Nanobody substitutions against a tetratricopeptide repeat protein, mutant by mutant

The target is a tetratricopeptide repeat protein from Desulfovibrionaceae, and the sequence shown may be one domain of it.

Target: MPEVQAIVRYNSEACRAEREGRLDQAMLSLAMALRLAREIDRPLLEAHSKKHMGRIYARAGRPEEAELCFRMALRLRPSGFAGL

Starting nanobody, numbered sequentially along the chain as shown: EVQLVESGGGLVQAGGSLRLSCAASGFTISSGLATWYRQAPGKEREWVAAIRSNGITDYADSVKGRFTISRDNSKNTVYLQMNSLKPEDTAVYYCNVLTARMLSPVPDYWGQGTQVTVSS

Predicted structure:
């Protein structure tokens, strides 16, 4: 419960920072959300944060890092899930 | 060079208190996300408390109300005040800082840990 609540708050903070153009702050919040999701073995939450990190890298002009993030996020989803 | 040094661990009786310190060098600690983790023998590392660059704090349920994370920017140090200690709080406590110096990979730094032992 508290780790999941913290993940949700870090993801919200990342969205807010991204809207304000503070990509480094967004990345910090996502890195923490990703770590917590991995620690509590929640691969769908991990995939969500990883996909968001990919969008941040793409926006920052880092397309190779973005592509890696997107591929890793896809690997975390169950086979046959909506392809996301 | 970035360095994190934990201190303040020790042996304490149940119900007692300790204050852990994490002193940073090589960067300004307030620009990162500081986190305390702990690891008891034979267990996986457990997230304990975090303080964000904007000063907002988060706690694991197991320590909420007993532990307080804080930061003193003038000393470039993060603290963990641990009150009402229980034997189950026995662990090596690690300080971790995520920094935004580089976007990829996001650098993180760890101290070597400080032992906390709570006797019954």
């Amino acid at each position: 419960m508290p780790e999941v609540q913290a993940i949700v708050r870090y993801n919200s903070e990342a969205c807010r920072a991204e809207r304000e153009g503070r990509l480094d702050q967004a990345m910090l919040s996502l890195a923490m959300a990703l770590r917590l999701a991995r620690e509590i073995d929640r691969p769908l939450l991990e995939a969500h944060s990883k996909k968001h990190m990919g969008r941040i890298y793409a926006r920052a002009g880092r397309p190779e890092e973005a592509e890696l993030c997107f591929r890793m996020a896809l690997r975390l989803r169950p086979s046959g899930f909506a392809g996301l | 060079e970035v360095q994190l040094v934990e201190s303040g661990g020790g042996l304490v009786q149940a119900g007692g208190s300790l204050r852990l310190s994490c002193a940073a060098s090589g960067f300004t600690i307030s620009s990162g996300l500081a986190t305390w983790y702990r690891q008891a023998p034979g267990k996986e590392r457990e997230w304990v408390a975090a303080i964000r660059s904007n000063g907002i704090t988060d706690y694991a349920d197991s320590v909420k109300g007993r532990f307080t994370i804080s930061r003193d920017n003038s000393k470039n140090t993060v603290y963990l005040q641990m009150n009402s200690l229980k034997p189950e709080d026995t662990a090596v406590y690690y300080c971790n800082v995520l920094t935004a110096r580089m976007l990829s990979p996001v650098p993180d730094y760890w101290g070597q840990g400080t032992q906390v032992t709570v006797s019954s």

The structures and the binding outcomes below are all computed, read from modelled complexes and the quality of their interfaces, and nothing here is measured.

Take p.Thr99Ser in the nanobody's CDR3 loop, with the starting nanobody as the current lead. This mutant is predicted to weaken binding, so the starting nanobody stays the lead. The substitution keeps the hydroxyl and removes one methyl group, a small change. The model can't place either version on the target reliably, so there are no dependable contacts to explain the drop.

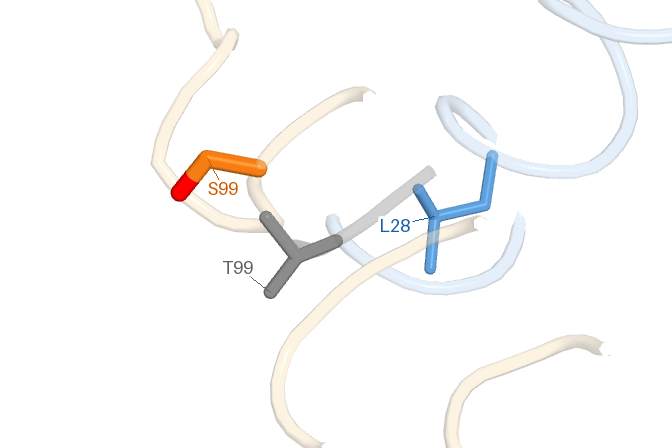
Close-up of p.Thr99Ser with the target's Leu28, showing the old side chain in gray, the new one in orange and the target's residues in blue. Dashes in these pictures mark polar contacts in a single prediction; a bond that most other predictions lack is treated as absent in the text.

The next mutant combines p.Asp58Asn in CDR2 with p.Leu98Phe in CDR3. Predicted affinity decreases, and the lead is unchanged. Asparagine is close to aspartate in size but has no negative charge, while phenylalanine swaps a branched aliphatic side chain for a larger aromatic one. Again neither version settles into a trustworthy position, so the contacts can't say which substitution hurts, or whether both do.

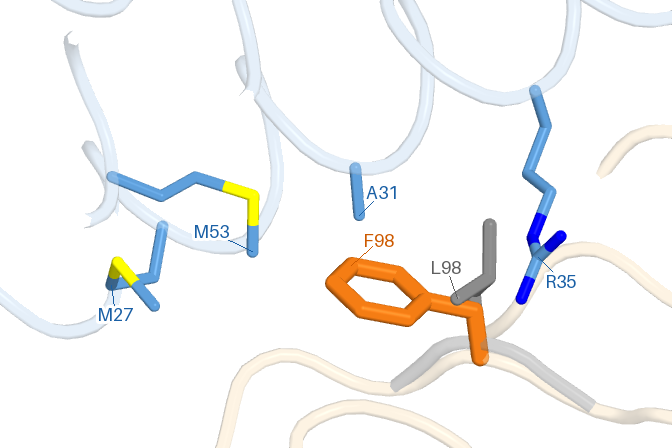
Close-up of p.Leu98Phe with the target's Met27, Ala31, Arg35 and Met53, the old binder being laid onto the new pose.

Now p.Asn54Tyr in CDR2 plus p.Asn96Phe in CDR3. This pair is also predicted to weaken binding and isn't carried forward. Both substitutions replace a compact polar amide with a bulky aromatic ring. That could cost polar contacts or crowd the surface, but without a reliable pose on either side of the comparison this is only a guess, and the two effects can't be separated.

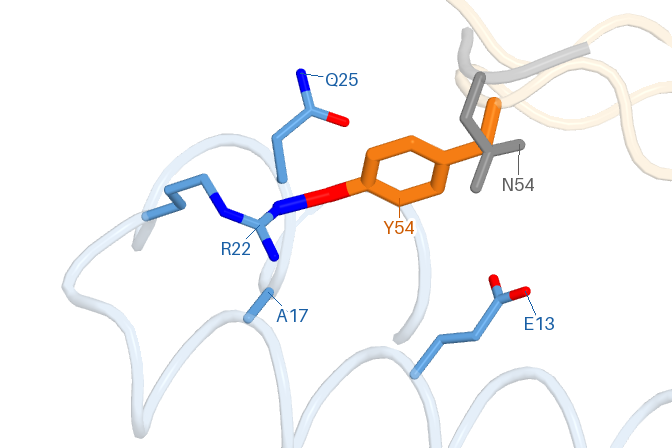
Close-up of p.Asn54Tyr with the target's Glu13, Ala17, Arg22 and Gln25.

Position 54 comes up again in p.Asn54Glu + p.Tyr59Ser, both in CDR2. Predicted affinity stays about where it was, so the lead doesn't change. One substitution adds a negative charge and the other removes an aromatic ring. They may each matter little, or they may offset each other. With no dependable placement before or after, the model doesn't distinguish these readings.

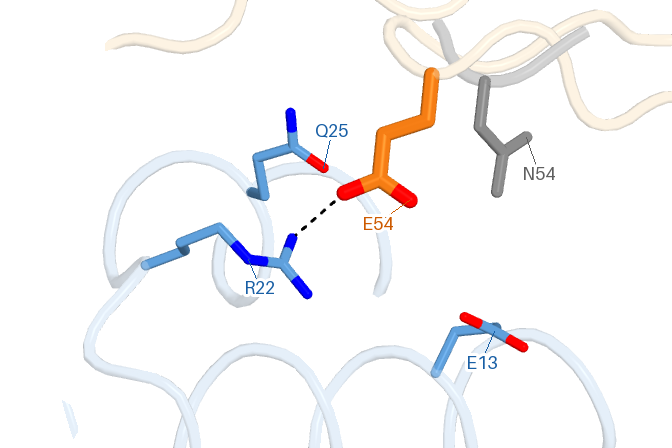
Close-up of p.Asn54Glu with the target's Glu13, Arg22 and Gln25.

Next is p.Arg52Phe in CDR2 together with p.Leu98Pro in CDR3. The mutant is predicted to weaken binding, and the starting nanobody remains the lead. Phenylalanine takes away a positive charge, and proline restricts the backbone as well as shortening the side chain. Either could be responsible, and the poses are too uncertain to choose between them.

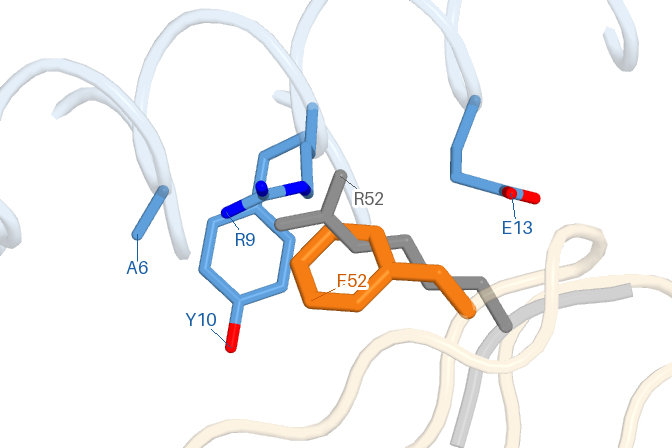
Close-up of p.Arg52Phe with the target's Ala6, Arg9, Tyr10 and Glu13, the old binder being laid onto the new pose.

The single substitution p.Leu103Thr, in CDR3, is predicted to strengthen binding, and this mutant becomes the current lead. The nanobody now has a settled position on the target, where the backbone of Thr103 hydrogen-bonds to the target's Tyr57. Because the backbone makes that bond, the new side chain doesn't account for it directly. Perhaps a smaller, more polar residue lets this part of the loop sit better than leucine does, but that is an inference.

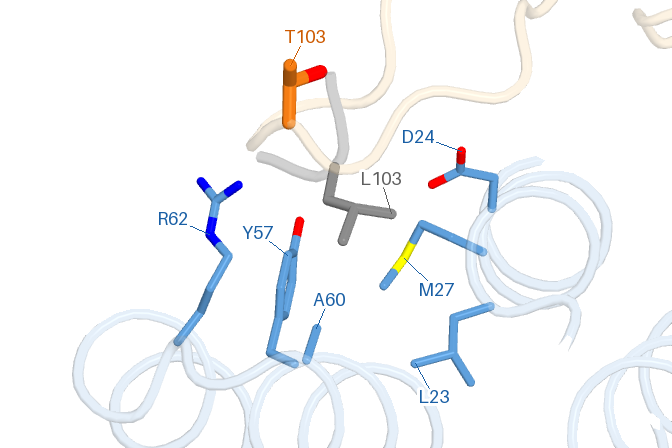
Close-up of p.Leu103Thr with the target's Leu23, Asp24, Met27, Tyr57, Ala60 and Arg62.

On that lead, p.Asp58Tyr in CDR2 gives a large predicted loss of affinity and is dropped. Before the substitution, Asp58 forms a salt bridge with the target's Arg9. Tyrosine is neutral and much larger, and with it the reliable pose disappears. Losing the charge pairing, fitting in the extra bulk, or both may lie behind the result.

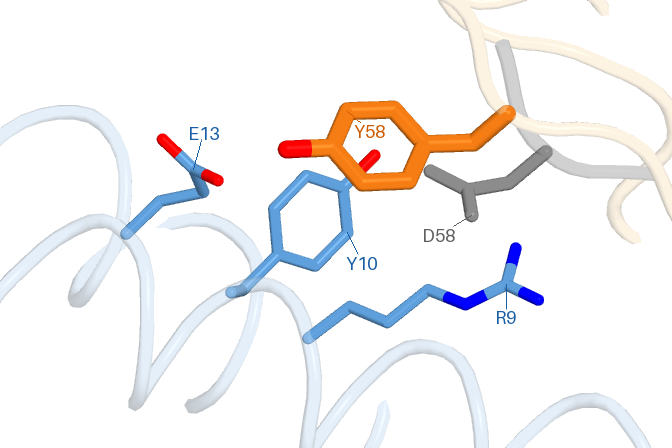
Close-up of p.Asp58Tyr with the target's Arg9, Tyr10 and Glu13.

The same position gets a gentler change in p.Asp58Asn. Predicted affinity again decreases by a large margin, and the lead stays put. Asparagine nearly matches aspartate in size, so bulk is an unlikely culprit here. What goes is the negative charge that pairs with the target's Arg9, which probably contributes to the loss in this version of the nanobody. The confident placement vanishes as well.

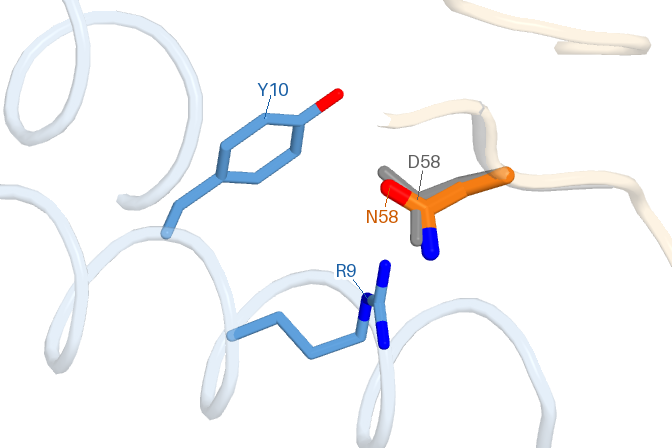
Close-up of p.Asp58Asn with the target's Arg9 and Tyr10, the variant being laid onto the earlier design's pose.

In CDR1, p.Leu33Tyr is predicted to weaken binding, so Leu33 is kept. In the lead, Leu33 rests against a largely greasy patch of the target made of Tyr10, Leu28 and Met32. Tyrosine is bigger and carries a polar hydroxyl, so it may not fit where leucine does. The model no longer finds a dependable pose.

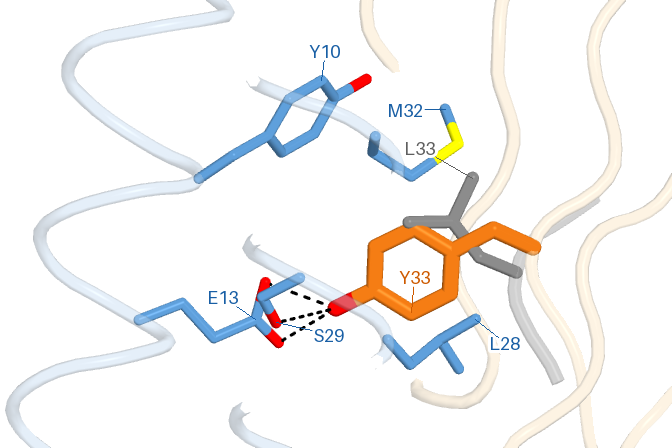
Close-up of p.Leu33Tyr with the target's Tyr10, Glu13, Leu28, Ser29 and Met32.

Going smaller at the same place, p.Leu33Thr also lowers predicted affinity, and the lead is unchanged. Threonine has less hydrophobic surface than leucine to set against Tyr10, Leu28 and Met32 of the target, which is a likely reason for the loss. Here too the settled pose is gone.

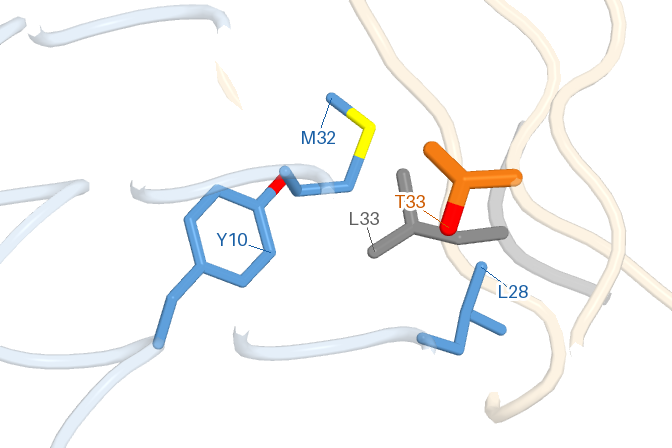
Close-up of p.Leu33Thr with the target's Tyr10, Leu28 and Met32.

Two CDR3 substitutions come together in p.Asn96Ser + p.Ala100Leu. This mutant is predicted to weaken binding severely and is not kept. In the lead, Asn96 hydrogen-bonds to the target's Arg35, and the small Ala100 lies against Asp24 and Leu28. Serine is shorter than asparagine and may not reach as far, while leucine needs more room than alanine. Neither residue has a reliable contact afterward, and the pair doesn't show which change does the damage.

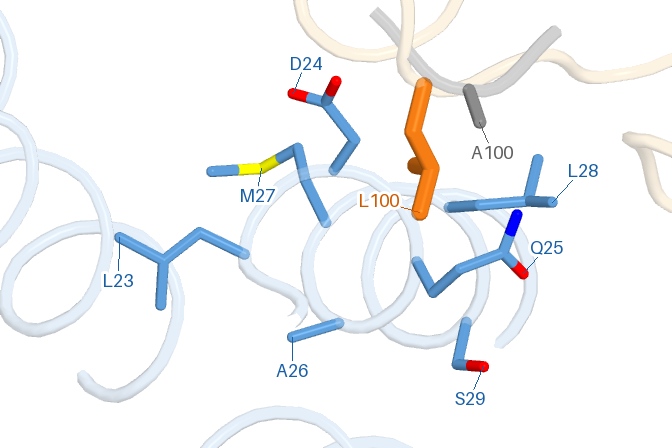
Close-up of p.Ala100Leu with the target's Leu23, Asp24, Gln25, Ala26, Met27, Leu28 and Ser29, the variant being laid onto the earlier design's pose.

With p.Ser31Arg in CDR1 and p.Ser53Tyr in CDR2, predicted affinity is essentially unchanged, and the lead carries on as before. Residue 31 makes only slight contact with the target's Gln25 and Leu28, as serine or as arginine. At position 53, serine's hydrogen bond to Gln25 gives way to tyrosine's hydrogen bond to Arg22 plus packing against Gln25. One set of contacts seems to be traded for another of similar worth.

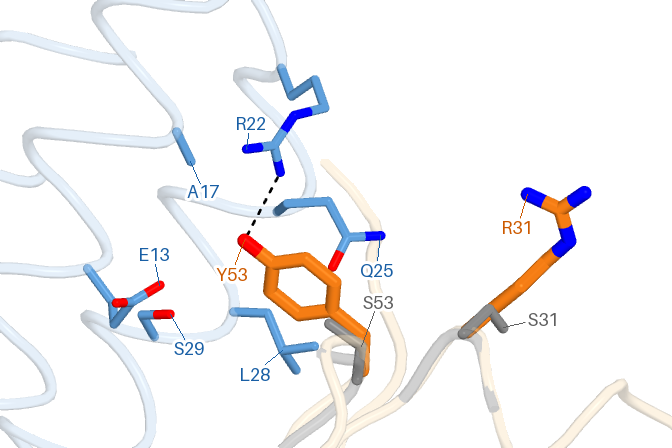
Close-up of p.Ser53Tyr and p.Ser31Arg with the target's Glu13, Ala17, Arg22, Gln25, Leu28 and Ser29.

Near the end of CDR3, p.Asp108Tyr causes a large drop in predicted affinity, and Asp108 stays. That aspartate forms a salt bridge with the target's Arg35. Tyrosine has no negative charge to offer the arginine, which plausibly explains much of the loss, and the confident pose goes with it.

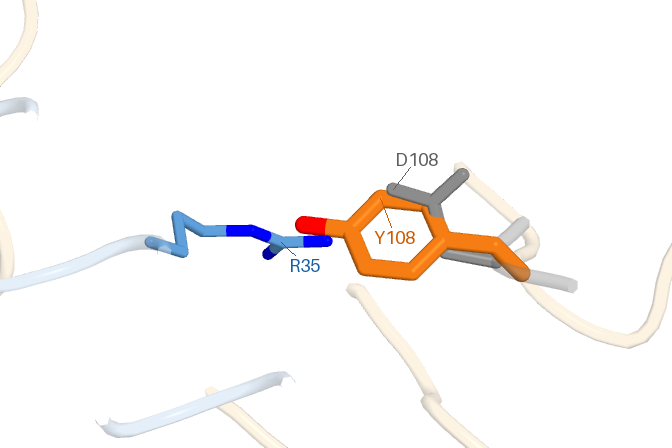
Close-up of p.Asp108Tyr with the target's Arg35, the variant being laid onto the earlier design's pose.

Also in CDR3, p.Ser104Leu is predicted to strengthen binding and becomes the current lead. Ser104 has only marginal contact with the target's Tyr57 and Glu65. Leu104 packs against both, and also against Leu68 and Cys69. The likely reason is simple: a larger hydrophobic side chain covers nonpolar surface that serine leaves mostly untouched.

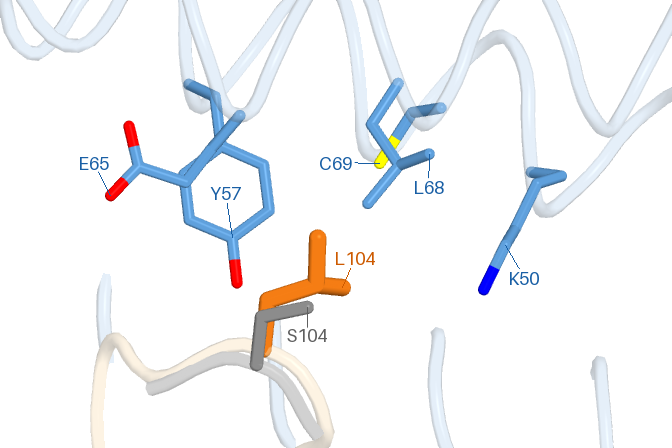
Close-up of p.Ser104Leu with the target's Lys50, Tyr57, Glu65, Leu68 and Cys69.

From there, p.Arg52Gln in CDR2 is paired with p.Thr99Arg in CDR3. Predicted affinity increases, and the double mutant takes over as lead. Arg52 has mixed surroundings on the target: it forms a salt bridge with Glu13 and packs on Tyr10, but lies close to the like-charged Arg9. Gln52 keeps the packing on Tyr10 and gives up the salt bridge. Easing the repulsion from Arg9 may more than pay for that. Residue 99 touches Leu28 only lightly before and after, and its share of the gain can't be isolated.

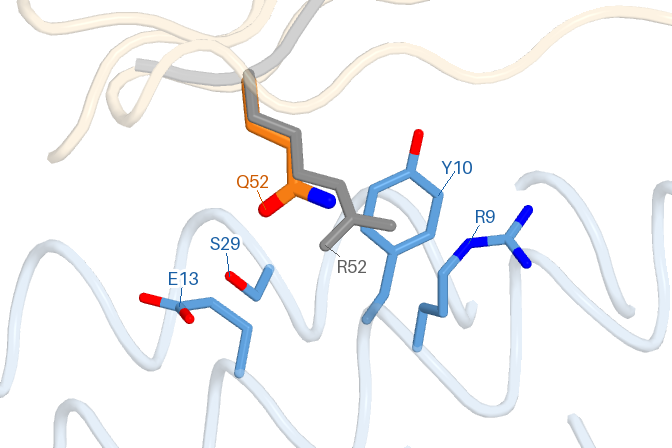
Close-up of p.Arg52Gln with the target's Arg9, Tyr10, Glu13 and Ser29.

Next, p.Ser31Thr in CDR1 is joined by p.Asp58Thr in CDR2. This mutant is predicted to strengthen binding and becomes the current lead. Thr58 loses the salt bridge with the target's Arg9, keeps the packing on Ala6 and the hydrogen bond to Tyr10, and adds packing on Tyr10. Nearby, Gln52 gains a hydrogen bond to Ser29, while residue 31 still has only slight contact with Gln25 and Leu28. So the charge at position 58 isn't indispensable in this background. Threonine's mix of methyl and hydroxyl may suit the spot, though the pair shares the credit.

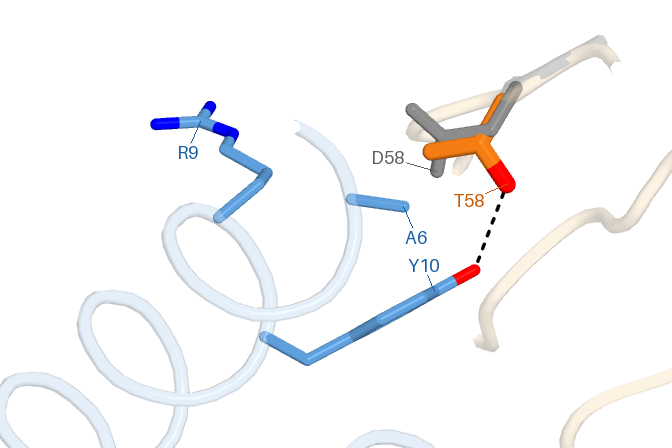
Close-up of p.Asp58Thr with the target's Ala6, Arg9 and Tyr10.

Back in CDR3, p.Arg101Thr raises predicted affinity, and this mutant is now the lead. The contacts explain it only in part. Residue 101 grazes the target's Asp24 and Met27 in both versions, but the backbone of the neighboring Met102 gains a hydrogen bond to Tyr57. Possibly the shorter side chain lets the loop settle more favorably.

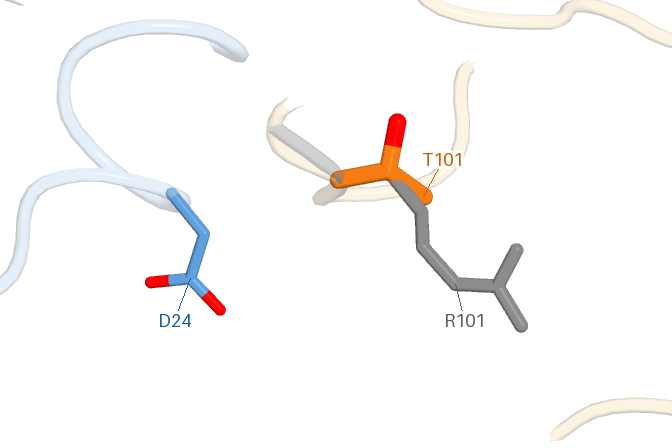
Close-up of p.Arg101Thr with the target's Asp24.

Position 103 is revisited with p.Thr103Gly. The mutant is predicted to weaken binding, so Thr103 is retained. The backbone hydrogen bond to the target's Tyr57 survives, as a backbone contact can. The losses are next door: Leu104 no longer packs on Leu68 and Cys69, and Val106 comes away from Met27. Glycine is the most flexible residue, so a looser loop is a reasonable suspect.

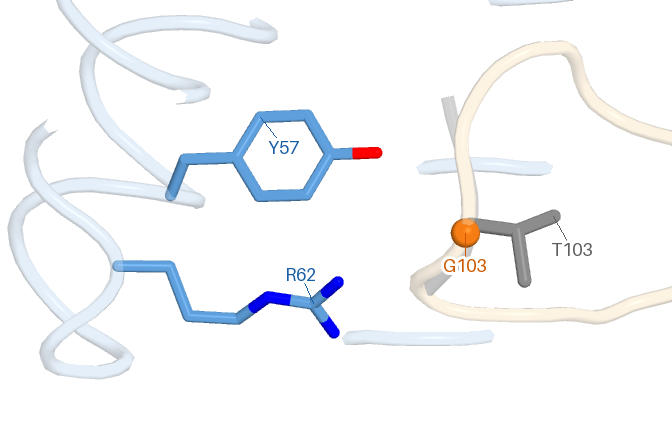
Close-up of p.Thr103Gly with the target's Tyr57 and Arg62.

Finally, p.Pro105Leu in CDR3 brings a large predicted loss of affinity and isn't adopted. Pro105 has no steady contact with the target, whereas Leu105 packs on Ala31. Elsewhere, Trp47 gains packing on Met32 and Asn54 gains packing on Gln25, but Leu33 loses Tyr10, Ile56 loses Arg9, and Asn54 loses its hydrogen bond to Glu13. Proline may matter by stiffening the loop rather than by touching the target.

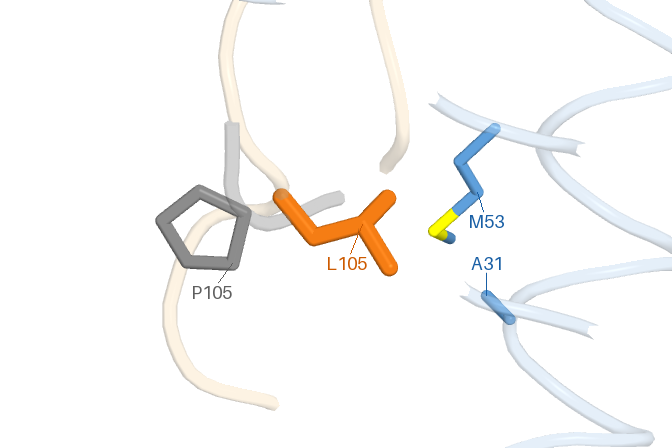
Close-up of p.Pro105Leu with the target's Ala31 and Met53.

The overall best is therefore the mutant that gained p.Arg101Thr. Relative to the starting nanobody it carries p.Ser31Thr + p.Arg52Gln + p.Asp58Thr + p.Thr99Arg + p.Arg101Thr + p.Leu103Thr + p.Ser104Leu. It is predicted to bind far better than the start, and its modelled interface is a confident one.

Best nanobody: EVQLVESGGGLVQAGGSLRLSCAASGFTISTGLATWYRQAPGKEREWVAAIQSNGITTYADSVKGRFTISRDNSKNTVYLQMNSLKPEDTAVYYCNVLRATMTLPVPDYWGQGTQVTVSS

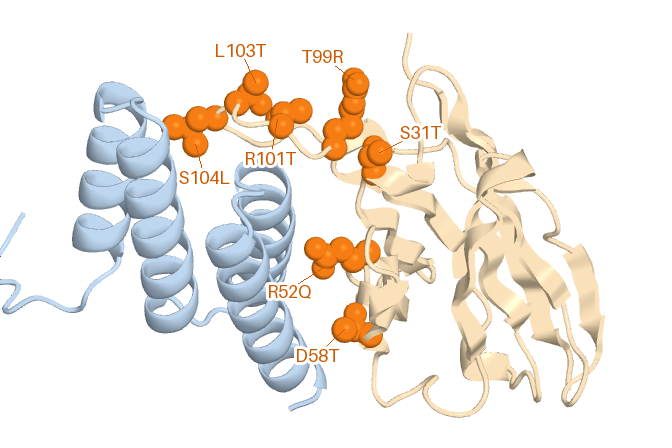
The whole final complex, with the target in pale blue, the binder in pale orange and the side chains that differ from the start as orange spheres.

What does this target want from a binder? The predictions favor a hydrophobic CDR3 tip, with Met102 and Leu104 covering the target's Tyr57 and its neighbors, and threonine at 103, where both leucine and glycine do worse. They favor leucine at 33 against Tyr10, Leu28 and Met32, since tyrosine and threonine both lose out. They favor a negative charge at 108 to meet the target's Arg35, though only tyrosine is tried in its place. Asn96 also reaches Arg35, and Ala100 sits against Asp24 and Leu28; both look worth keeping, but they are only tested together. In CDR2, a neutral polar glutamine at 52 looks better than an arginine facing Arg9, and threonine at 58 works where tyrosine and asparagine fail in an earlier background, with the caveat that both gains come from paired substitutions. As for what to avoid, the predictions speak against replacing Pro105 with leucine, and against giving up Asp108 or Leu33 for the residues tried here.